# Design review: a minibinder for ArgJ

The target was the arginine biosynthesis bifunctional protein ArgJ from Alphaproteobacteria, possibly a single domain of it.

Target sequence: MLNLAKQIVCDGEGAQKLIQVNVTGANSKKSAHKIGLAIANSPLVKTAIAGGDANWGRVVMAVGKSGEKANPDKISVCFGKTTIAEKGAVVEGYDEAPVTEHLQGREIHITVDVGLGNGKSTVWTCDLTHGYIEINADYRS

Starting binder sequence: GKFNYEHALRLKLFLEEKLGIKVKARAFPMRVLYEDELYELNIYVFEGEYRGIRFIIEVDEYGNVYVFTSSEEIKRELRRLVKELLEQEGLPQ

Backbone model:
């Protein structure tokens, strides 16, 4: 069931990567879900991932876009199994090598702990390999 | 009605005229899977540089507007301009 659903979200997109967004520590499951949707629907996050860039700042911006209660000083962000940032700053001794390797894979995991409660949610999306359309006057003619 | 490609083209041109800049605009058809349900959302992204400061504007198909820039003054101006265009098009805010 879950594997088939993951294929559905990516099947029409070719060689796209699957992105799993895990949110924990929200005030509720509903809040975690809204945060997860905001991250998964962030063109800024997806373009960074497509470029192999573990841009945790864009992830935090997406949390802010959700409108849910969040304190930047309590948020932690992980790519794969590596925590990049916590308490509003890059972790001491951060090693980018495992993150770079993770971003080359076909399944990307982003985990955000909001640090407020016990609410959890997971959503899946695809990266933006060939997933946007430029808007210009030529499309009007 | 929903904010669509033609509204995005008009917003791009409106911003270029009002600010005297070039604006790059892209449409992102988003798909998200949650509890075996597929959610779809079109998001339109506008990028530029105004008075030496980079900005990014996101407008989704429901008219929600998000402005990302380092200047609060420019953020307020951009948000106002986008809302003005949405009102001219008769779109929800």
């Amino acid at each position: 069931m879950l594997n088939l659903a993951k294929q559905i979200v990516c099947d029409g997109e070719g060689a796209q990567k699957l992105i799993q967004v895990n949110v924990t520590g929200a005030n509720s499951k509903k809040s975690a879900h809204k945060i997860g949707l905001a991250i998964a629907n962030s063109p800024l996050v997806k373009t960074a991932i497509a470029g192999g860039d573990a841009n945790w700042g864009r992830v935090v911006m997406a949390v802010g876009k959700s409108g849910e209660k969040a304190n930047p000083d309590k948020i932690s962000v992980c790519f794969g199994k590596t925590t990049i940032a916590e308490k509003g700053a890059v972790v001491e001794g951060y090693d980018e090598a495992p993150v770079t390797e993770h971003l080359q894979g076909r399944e990307i995991h982003i985990t955000v702990d909001v640090g407020l409660g016990n609410g959890k949610s997971t959503v899946w999306t695809c990266d933006l390999t060939h997933g946007y359309i430029e808007i210009n006057a030529d499309y009007r003619s | 009605g929903k904010f669509n490609y033609e509204h995005a083209l008009r917003l791009k041109l409106f911003l270029e005229e009002k600010l005297g800049i070039k604006v790059k605009a892209r449409a992102f058809p988003m798909r998200v899977l949650y509890e075996d349900e597929l959610y779809e959302l079109n998001i339109y992204v506008f990028e530029g540089e105004y008075r030496g400061i980079r900005f990014i504007i996101e407008v989704d198909e429901y008219g929600n507007v998000y402005v990302f820039t380092s200047s609060e003054e420019i953020k307020r101006e951009l948000r106002r301009l986008v809302k003005e265009l949405l009102e001219q098009e008769g779109l929800p805010q």

Every structure and binding outcome here was computed, and none was measured.

## Around target I135

Round 1 tested Y44→V + I56→S in the binder. Y44, on its second strand, had rested against target I135, and I56, on its third, against target L44. The pair was predicted to have a roughly neutral influence on binding, so the starting design remained the current lead. V44 still reached I135, while S56 only grazed L44 and binder L41 lost target N41. Neither the ring at 44 nor the bulk at 56 appeared essential.

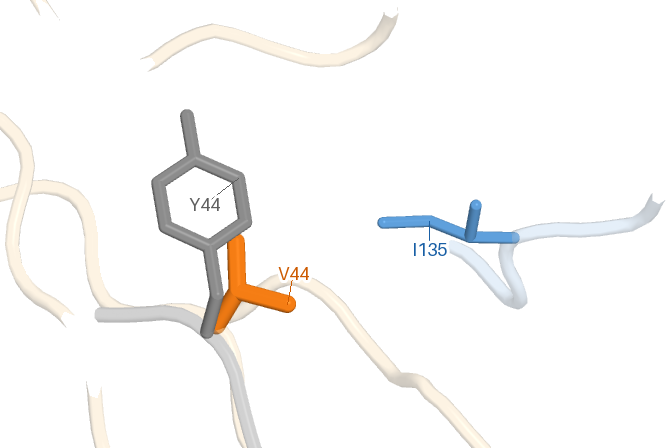
Y44→V beside target I135, with the old side chain in gray, the new one in orange and target residues in blue. Here and below, any dashes link polar atoms that lie close in one sampled model; the text goes by what most predictions agree on, which may be fewer bonds.

Round 2 tried Y5→R + R26→Y. In the binder's first helix, Y5 had touched target I135 and Y139 and hydrogen-bonded to the backbone of N136; on its first strand, R26 had lain against target Y132 and E134. The pair was likely an improvement in predicted binding and became the current lead. Y26 kept the same partners, whereas R5 merely brushed target I133 and I135. The contacts did not explain the gain, though tyrosine may have suited the strand and its aromatic neighbor better than arginine.

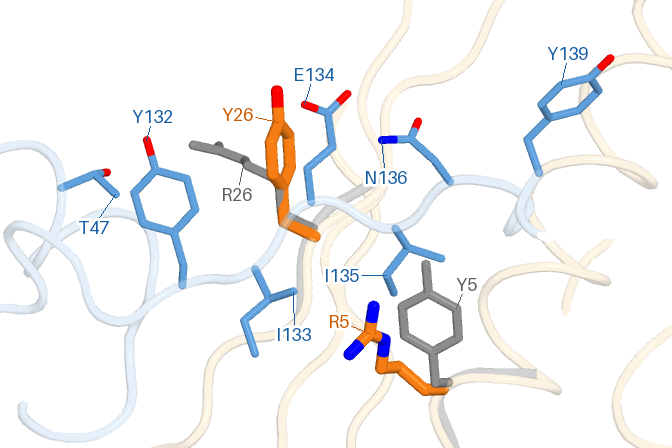
Y5→R + R26→Y near target Y132, E134, I135 and Y139.

## Along the binder's first strand

Round 3 introduced F28→S + Y34→R. F28 had nestled among target P43, T47, L128 and Y132, and Y34 had leaned on target H33 and V123. After these substitutions, the predicted affinity was far lower, and the pair was dropped. No reliable bound arrangement emerged. Removing aromatic packing from two separate parts of the strand may have left it poorly anchored.

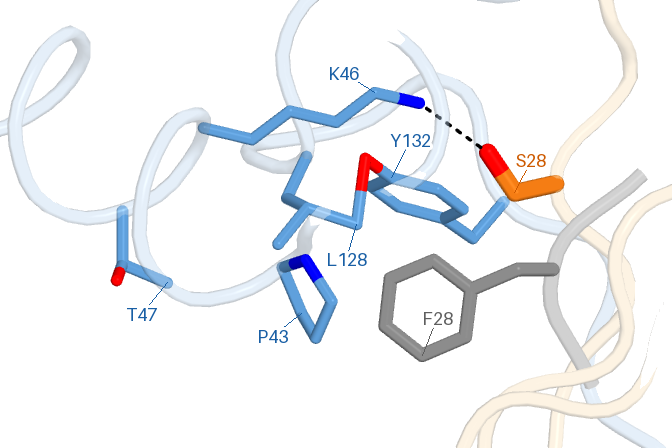
F28→S among target P43, T47, L128 and Y132.

Round 4 combined L33→T + Y34→M. Besides Y34's contacts with target H33 and V123, this involved L33, which had packed against target A5, K6 and W124 and shared a backbone hydrogen bond with W124. Modelled with the target, the variant was seemingly a far weaker binder and was set aside. Its placement was too uncertain to read contacts from. Threonine probably supplied too little nonpolar surface, but the loss of the neighboring ring could have mattered as much.

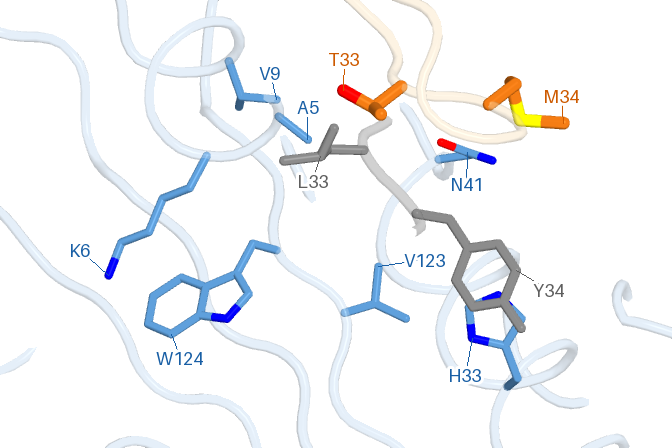
L33→T + Y34→M near target A5, K6, H33, V123 and W124.

Round 5 made F28→Y + I43→E. F28 had occupied the patch around target P43 and Y132, and I43, on the second strand, had covered target N41 and P43. By prediction, the variant probably bound much less strongly, and it was not kept. Y28 lost target L128. E43 formed a salt bridge with target K65 but gave up N41, while binder V32 lost target L37 and V123 and binder L33 lost target K6. Added polarity near P43 may have unsettled the strand by more than a salt bridge could repay.

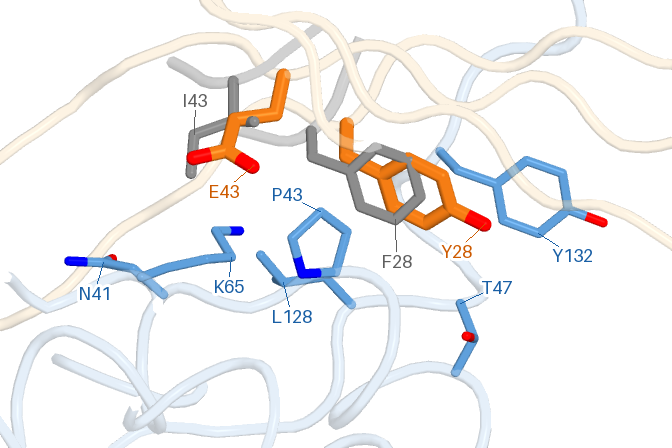
F28→Y + I43→E near target N41, P43, K65 and Y132.

Round 6 paired A27→V + L33→Y. A27 had made a backbone hydrogen bond with target I133 and touched I135, while L33 had sat against target A5, K6 and W124. The computed effect on binding was strongly detrimental, leaving the current lead unchanged. Both backbone bonds survived, and V27 added packing on I133. Y33 exchanged K6 for target V9, which binder L38 no longer reached. The larger side chains may have crowded a closely fitted strand.

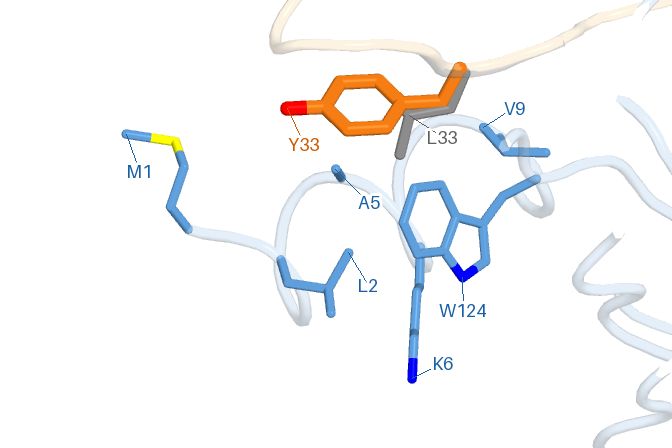
L33→Y beside target A5, K6, V9 and W124.

Round 7 tested Y26→A + A27→T. Y26 had lain over target Y132 and E134, next to A27's contacts with target I133 and I135. These substitutions in the binding region were predicted to disfavor binding and were discarded. A26 barely reached the target strand, and T27 kept the backbone bond but, like binder Y44, lost I135. Binder R5 gained a hydrogen bond to the backbone of target E134, and binder P29 met target G131. Those additions apparently could not replace the lost packing.

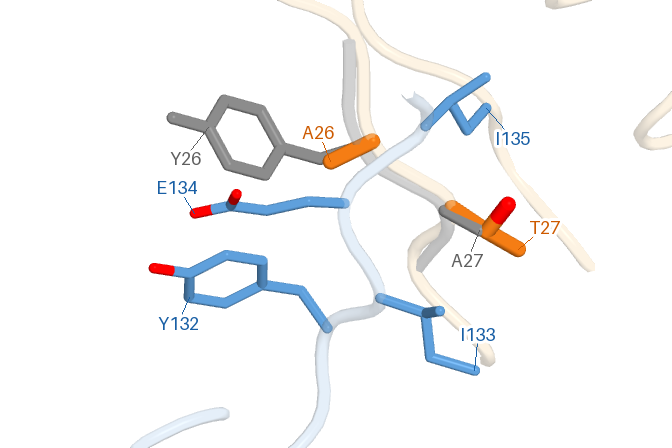
Y26→A + A27→T along target Y132, I133, E134 and I135.

Round 8 tried A25→I + F28→M. A25 had been hydrogen-bonded, backbone to backbone, with target I135, and F28 had spanned target P43, T47, L128 and Y132. The pair was likely a setback for predicted binding and went no further. I25 retained the bond and added packing on I135, but M28 held only P43 and Y132. A slender, flexible methionine probably covered this patch less well than a flat ring.

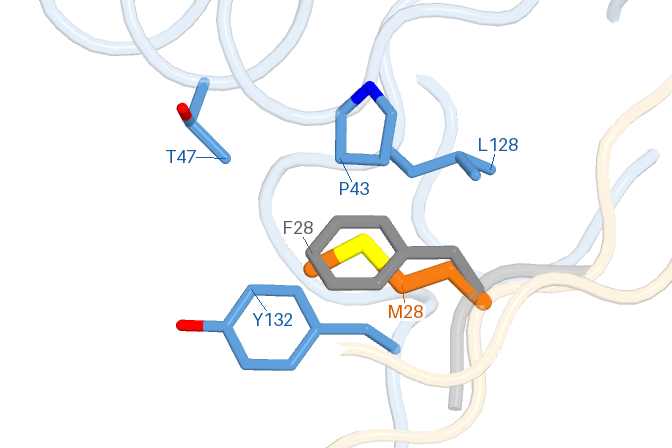
F28→M among target P43, T47, L128 and Y132.

## The sheet and the surrounding target helices

Round 9 introduced Y44→S + E58→Q. Y44 had touched target I135, while E58, on the third strand, had packed on target P43 and formed a salt bridge with target K65. After the change, the predicted affinity was far lower, so it was not adopted. The model could not place the binder with confidence. Glutamine lacked the charge for the salt bridge, and serine lacked the nonpolar surface that valine had kept in round 1; either could have contributed.

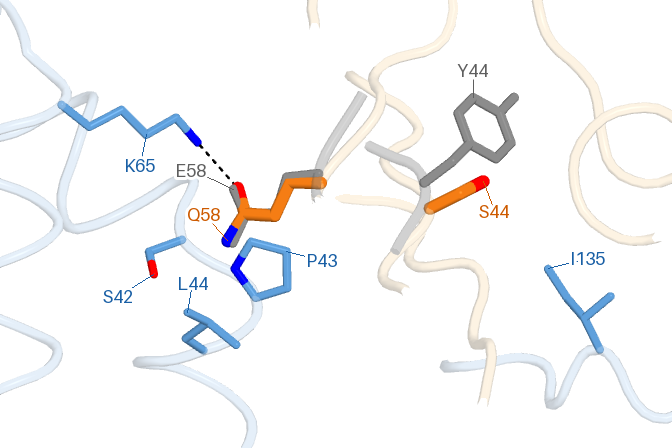
Y44→S + E58→Q near target P43, K65 and I135.

Round 10 combined D36→T + Y66→R. D36, in a binder loop, had only skimmed target A5, and Y66, on the fourth strand, had rested on target K65. In the modelled complex this was seemingly a much weaker binder, and the current lead stood. No dependable pose was found. Arginine may have been repelled by the lysine that tyrosine had cushioned, although losing aspartate could also have disturbed the loop.

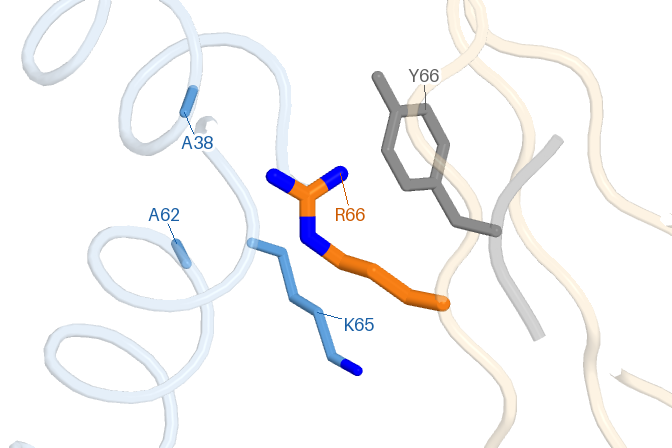
Y66→R near target A38, A62 and K65.

Round 11 made Y26→T + F28→N, replacing the rings that flanked target Y132. Y26 had also touched target E134, and F28 target P43, T47 and L128. The variant was predicted to bind less strongly and was left behind. T26 kept only Y132, and N28 made glancing contact with target L128, G131 and Y132. Small polar side chains seemed unable to bridge from the target's strand to its P43 helix.

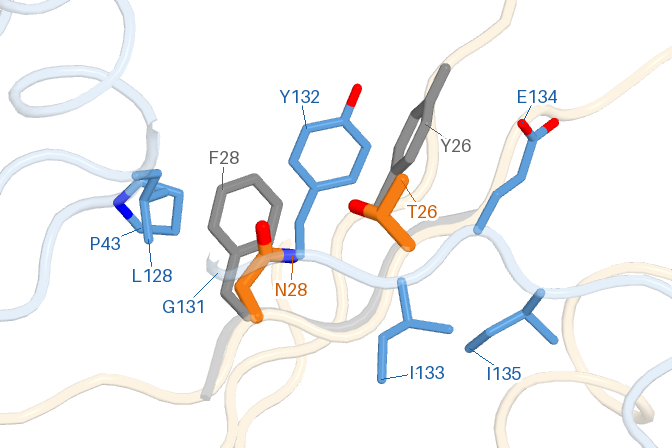
Y26→T + F28→N near target P43, L128, Y132 and E134.

Round 12 paired F28→Y + I56→F. F28 had filled its patch beside target P43, and I56 had met the adjacent target L44. The predicted effect on binding was severely detrimental, and neither substitution was retained. Both new rings kept the old partners and binder P29 reached target G131, but binder L33 lost target K6 and binder L41 lost target N41. These shifts hardly explained so large a drop. F28→Y had now appeared in two poor variants, casting suspicion on its hydroxyl without isolating it.

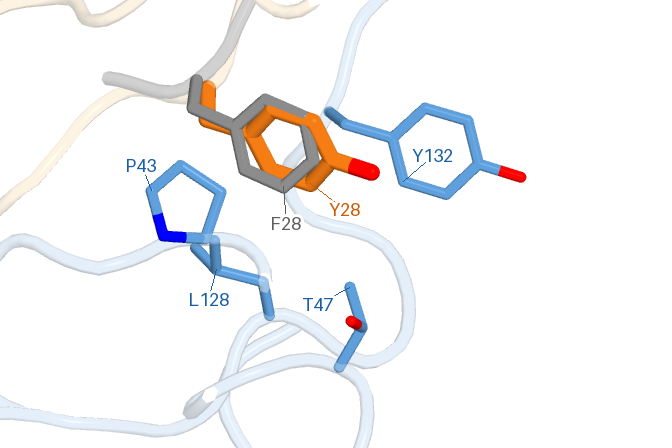
F28→Y among target P43, T47, L128 and Y132.

Round 13 tested R31→M + F68→E. R31, on the first strand, had packed against target I8 and hydrogen-bonded to its backbone, while its own backbone bonded to target T125. F68, on the fourth strand, had covered target L44 and M61. The pair was predicted to disfavor binding sharply and was dropped. M31 kept the T125 bond but left I8 for target G12 and E13, and E68 touched only M61. Losing arginine's hydrogen bond and placing a charge against a nonpolar patch were both plausible costs.

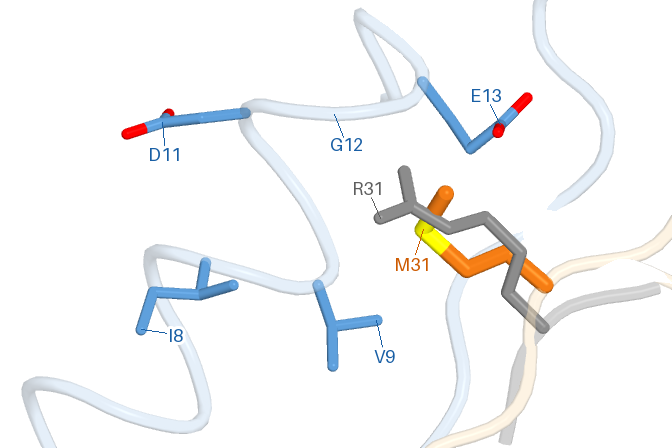
R31→M near target I8, D11, G12 and E13.

Round 14 tried L38→I + I56→P. L38, on the second strand, had touched target V9, and I56 had touched target L44. The pair was likely an improvement in modelled binding and became the current lead. I38 reached target I8 as well as V9, while P56 maintained the L44 contact. Isoleucine's branching may have suited both the strand and the target helix. Proline, unusual within a strand, was accommodated, but its share of the gain was unknown.

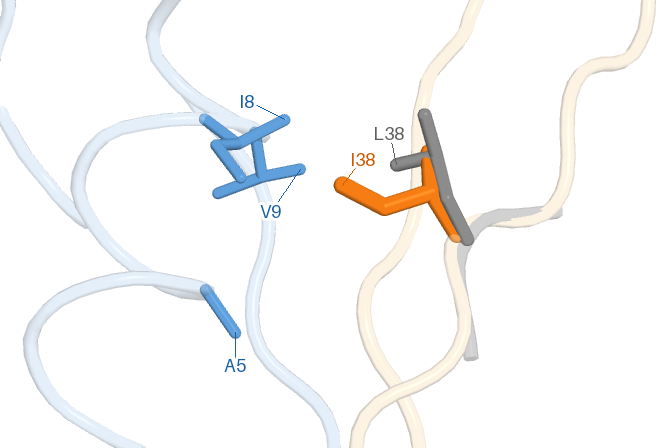
L38→I beside target A5, I8 and V9.

## The binder's first helix and the site by target W124

Round 15 introduced R5→I + L33→V. R5 had only grazed target I133, I135 and Y139, while L33 now packed against target A5, K6, V9 and W124. After these substitutions, the computed affinity was far lower, and the current lead was kept. I5 and binder A25 gained packing on I135, but binder Y44 lost it; binder L9 lost target N136, and binder I38 lost V9. V33 preserved the backbone bond yet no longer packed on K6 or W124, suggesting that valine was too short.

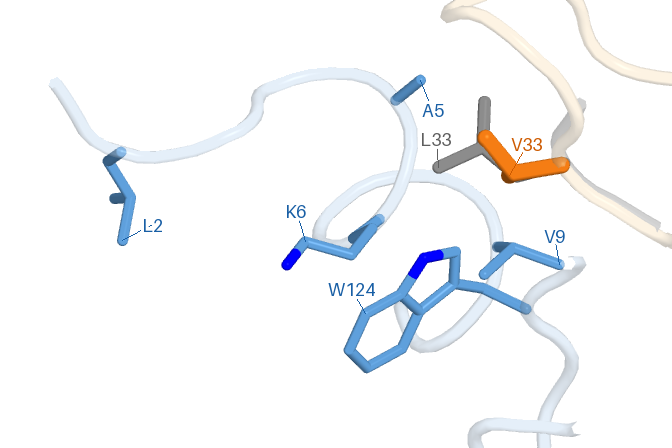
L33→V beside target A5, K6, V9 and W124.

Round 16 combined E58→M + F68→Y. E58 had touched target P43 and paired with target K65, and F68 had lain on target L44 and M61. When modelled, the variant was seemingly a far weaker binder and was not carried forward. It had no trustworthy pose. As in round 9, the charge facing K65 was gone, which suggested that the salt bridge mattered, though the new hydroxyl at 68 might also have fitted badly.

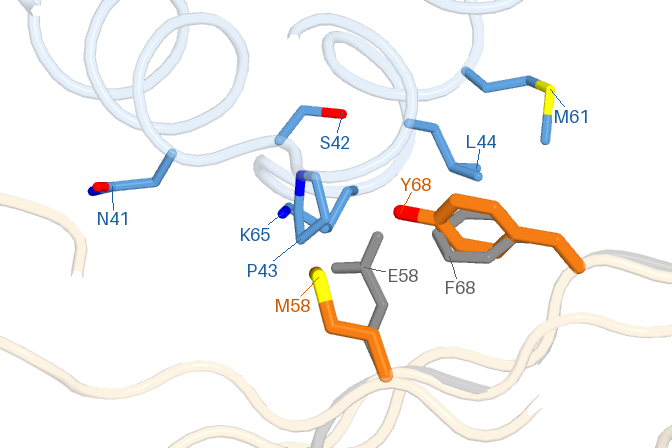
E58→M + F68→Y, laid onto the earlier design's pose, near target P43, L44, M61 and K65.

Round 17 made L9→Q + L33→F. L9, in the first helix, had touched target I135, N136 and R140, and L33 had fitted among target A5, K6, V9 and W124. The variant probably bound less strongly, according to the prediction, and was set aside. Q9 kept I135 and hydrogen-bonded to the backbone of N136 but lost R140, while binder L13 gained target A137. F33 lost K6, and binder I38 lost V9. This echoed round 6, hinting that a ring at 33 displaced its neighbor.

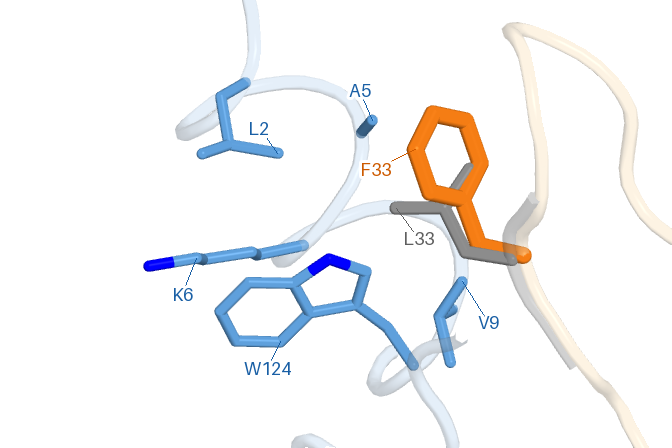
L33→F beside target A5, K6, V9 and W124.

## The whole interface

The best design was the round 14 lead, carrying Y5→R + R26→Y + L38→I + I56→P. It had a confidently modelled interface and was predicted to bind far better than the start.

Final binder sequence: GKFNREHALRLKLFLEEKLGIKVKAYAFPMRVLYEDEIYELNIYVFEGEYRGIRFPIEVDEYGNVYVFTSSEEIKRELRRLVKELLEQEGLPQ

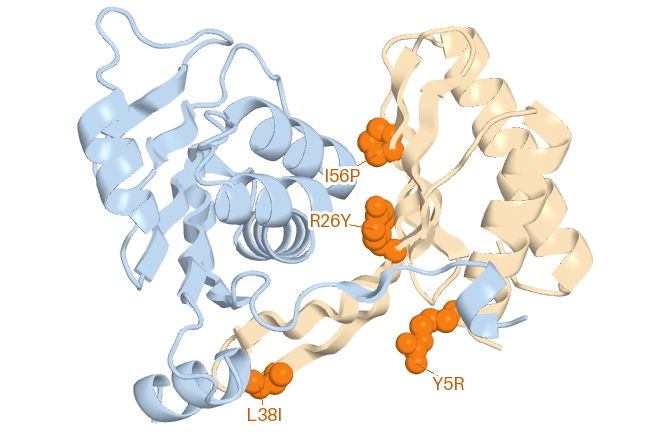
The final complex, with the target in pale blue, the binder in pale orange and the side chains that differ from the start as orange spheres.

Because substitutions always came in pairs, preferences at single positions remained inferences. The predictions favored a binder whose first strand made backbone hydrogen bonds with two target strands: binder A25 and A27 with target I135 and I133, and binder R31 and L33 with target T125 and W124. Along it, they favored tyrosine at 26 over target Y132, a small residue at 27, phenylalanine at 28 between target P43 and Y132, leucine at 33 against target W124, and tyrosine at 34 by target H33. Arginine suited 31, where the final model also showed a salt bridge to target D11.

Elsewhere, the predictions favored nonpolar binder residues: M30, I43 and V45 on target P43, V32 by target L37, I38 on target I8 and V9, L9 and Y44 by target I135, and F68 on target L44 and M61, with a compact side chain at 56. Target K65 was best met by an acid at binder 58 and a ring at 66.

The changes to avoid, on these predictions, were replacing F28 or L33 even with close relatives, stripping the rings from 26 or 34, neutralizing E58, and putting charge at 43 or 68 or a positive charge at 66. New contacts at the edges did not rescue variants that disturbed these central positions.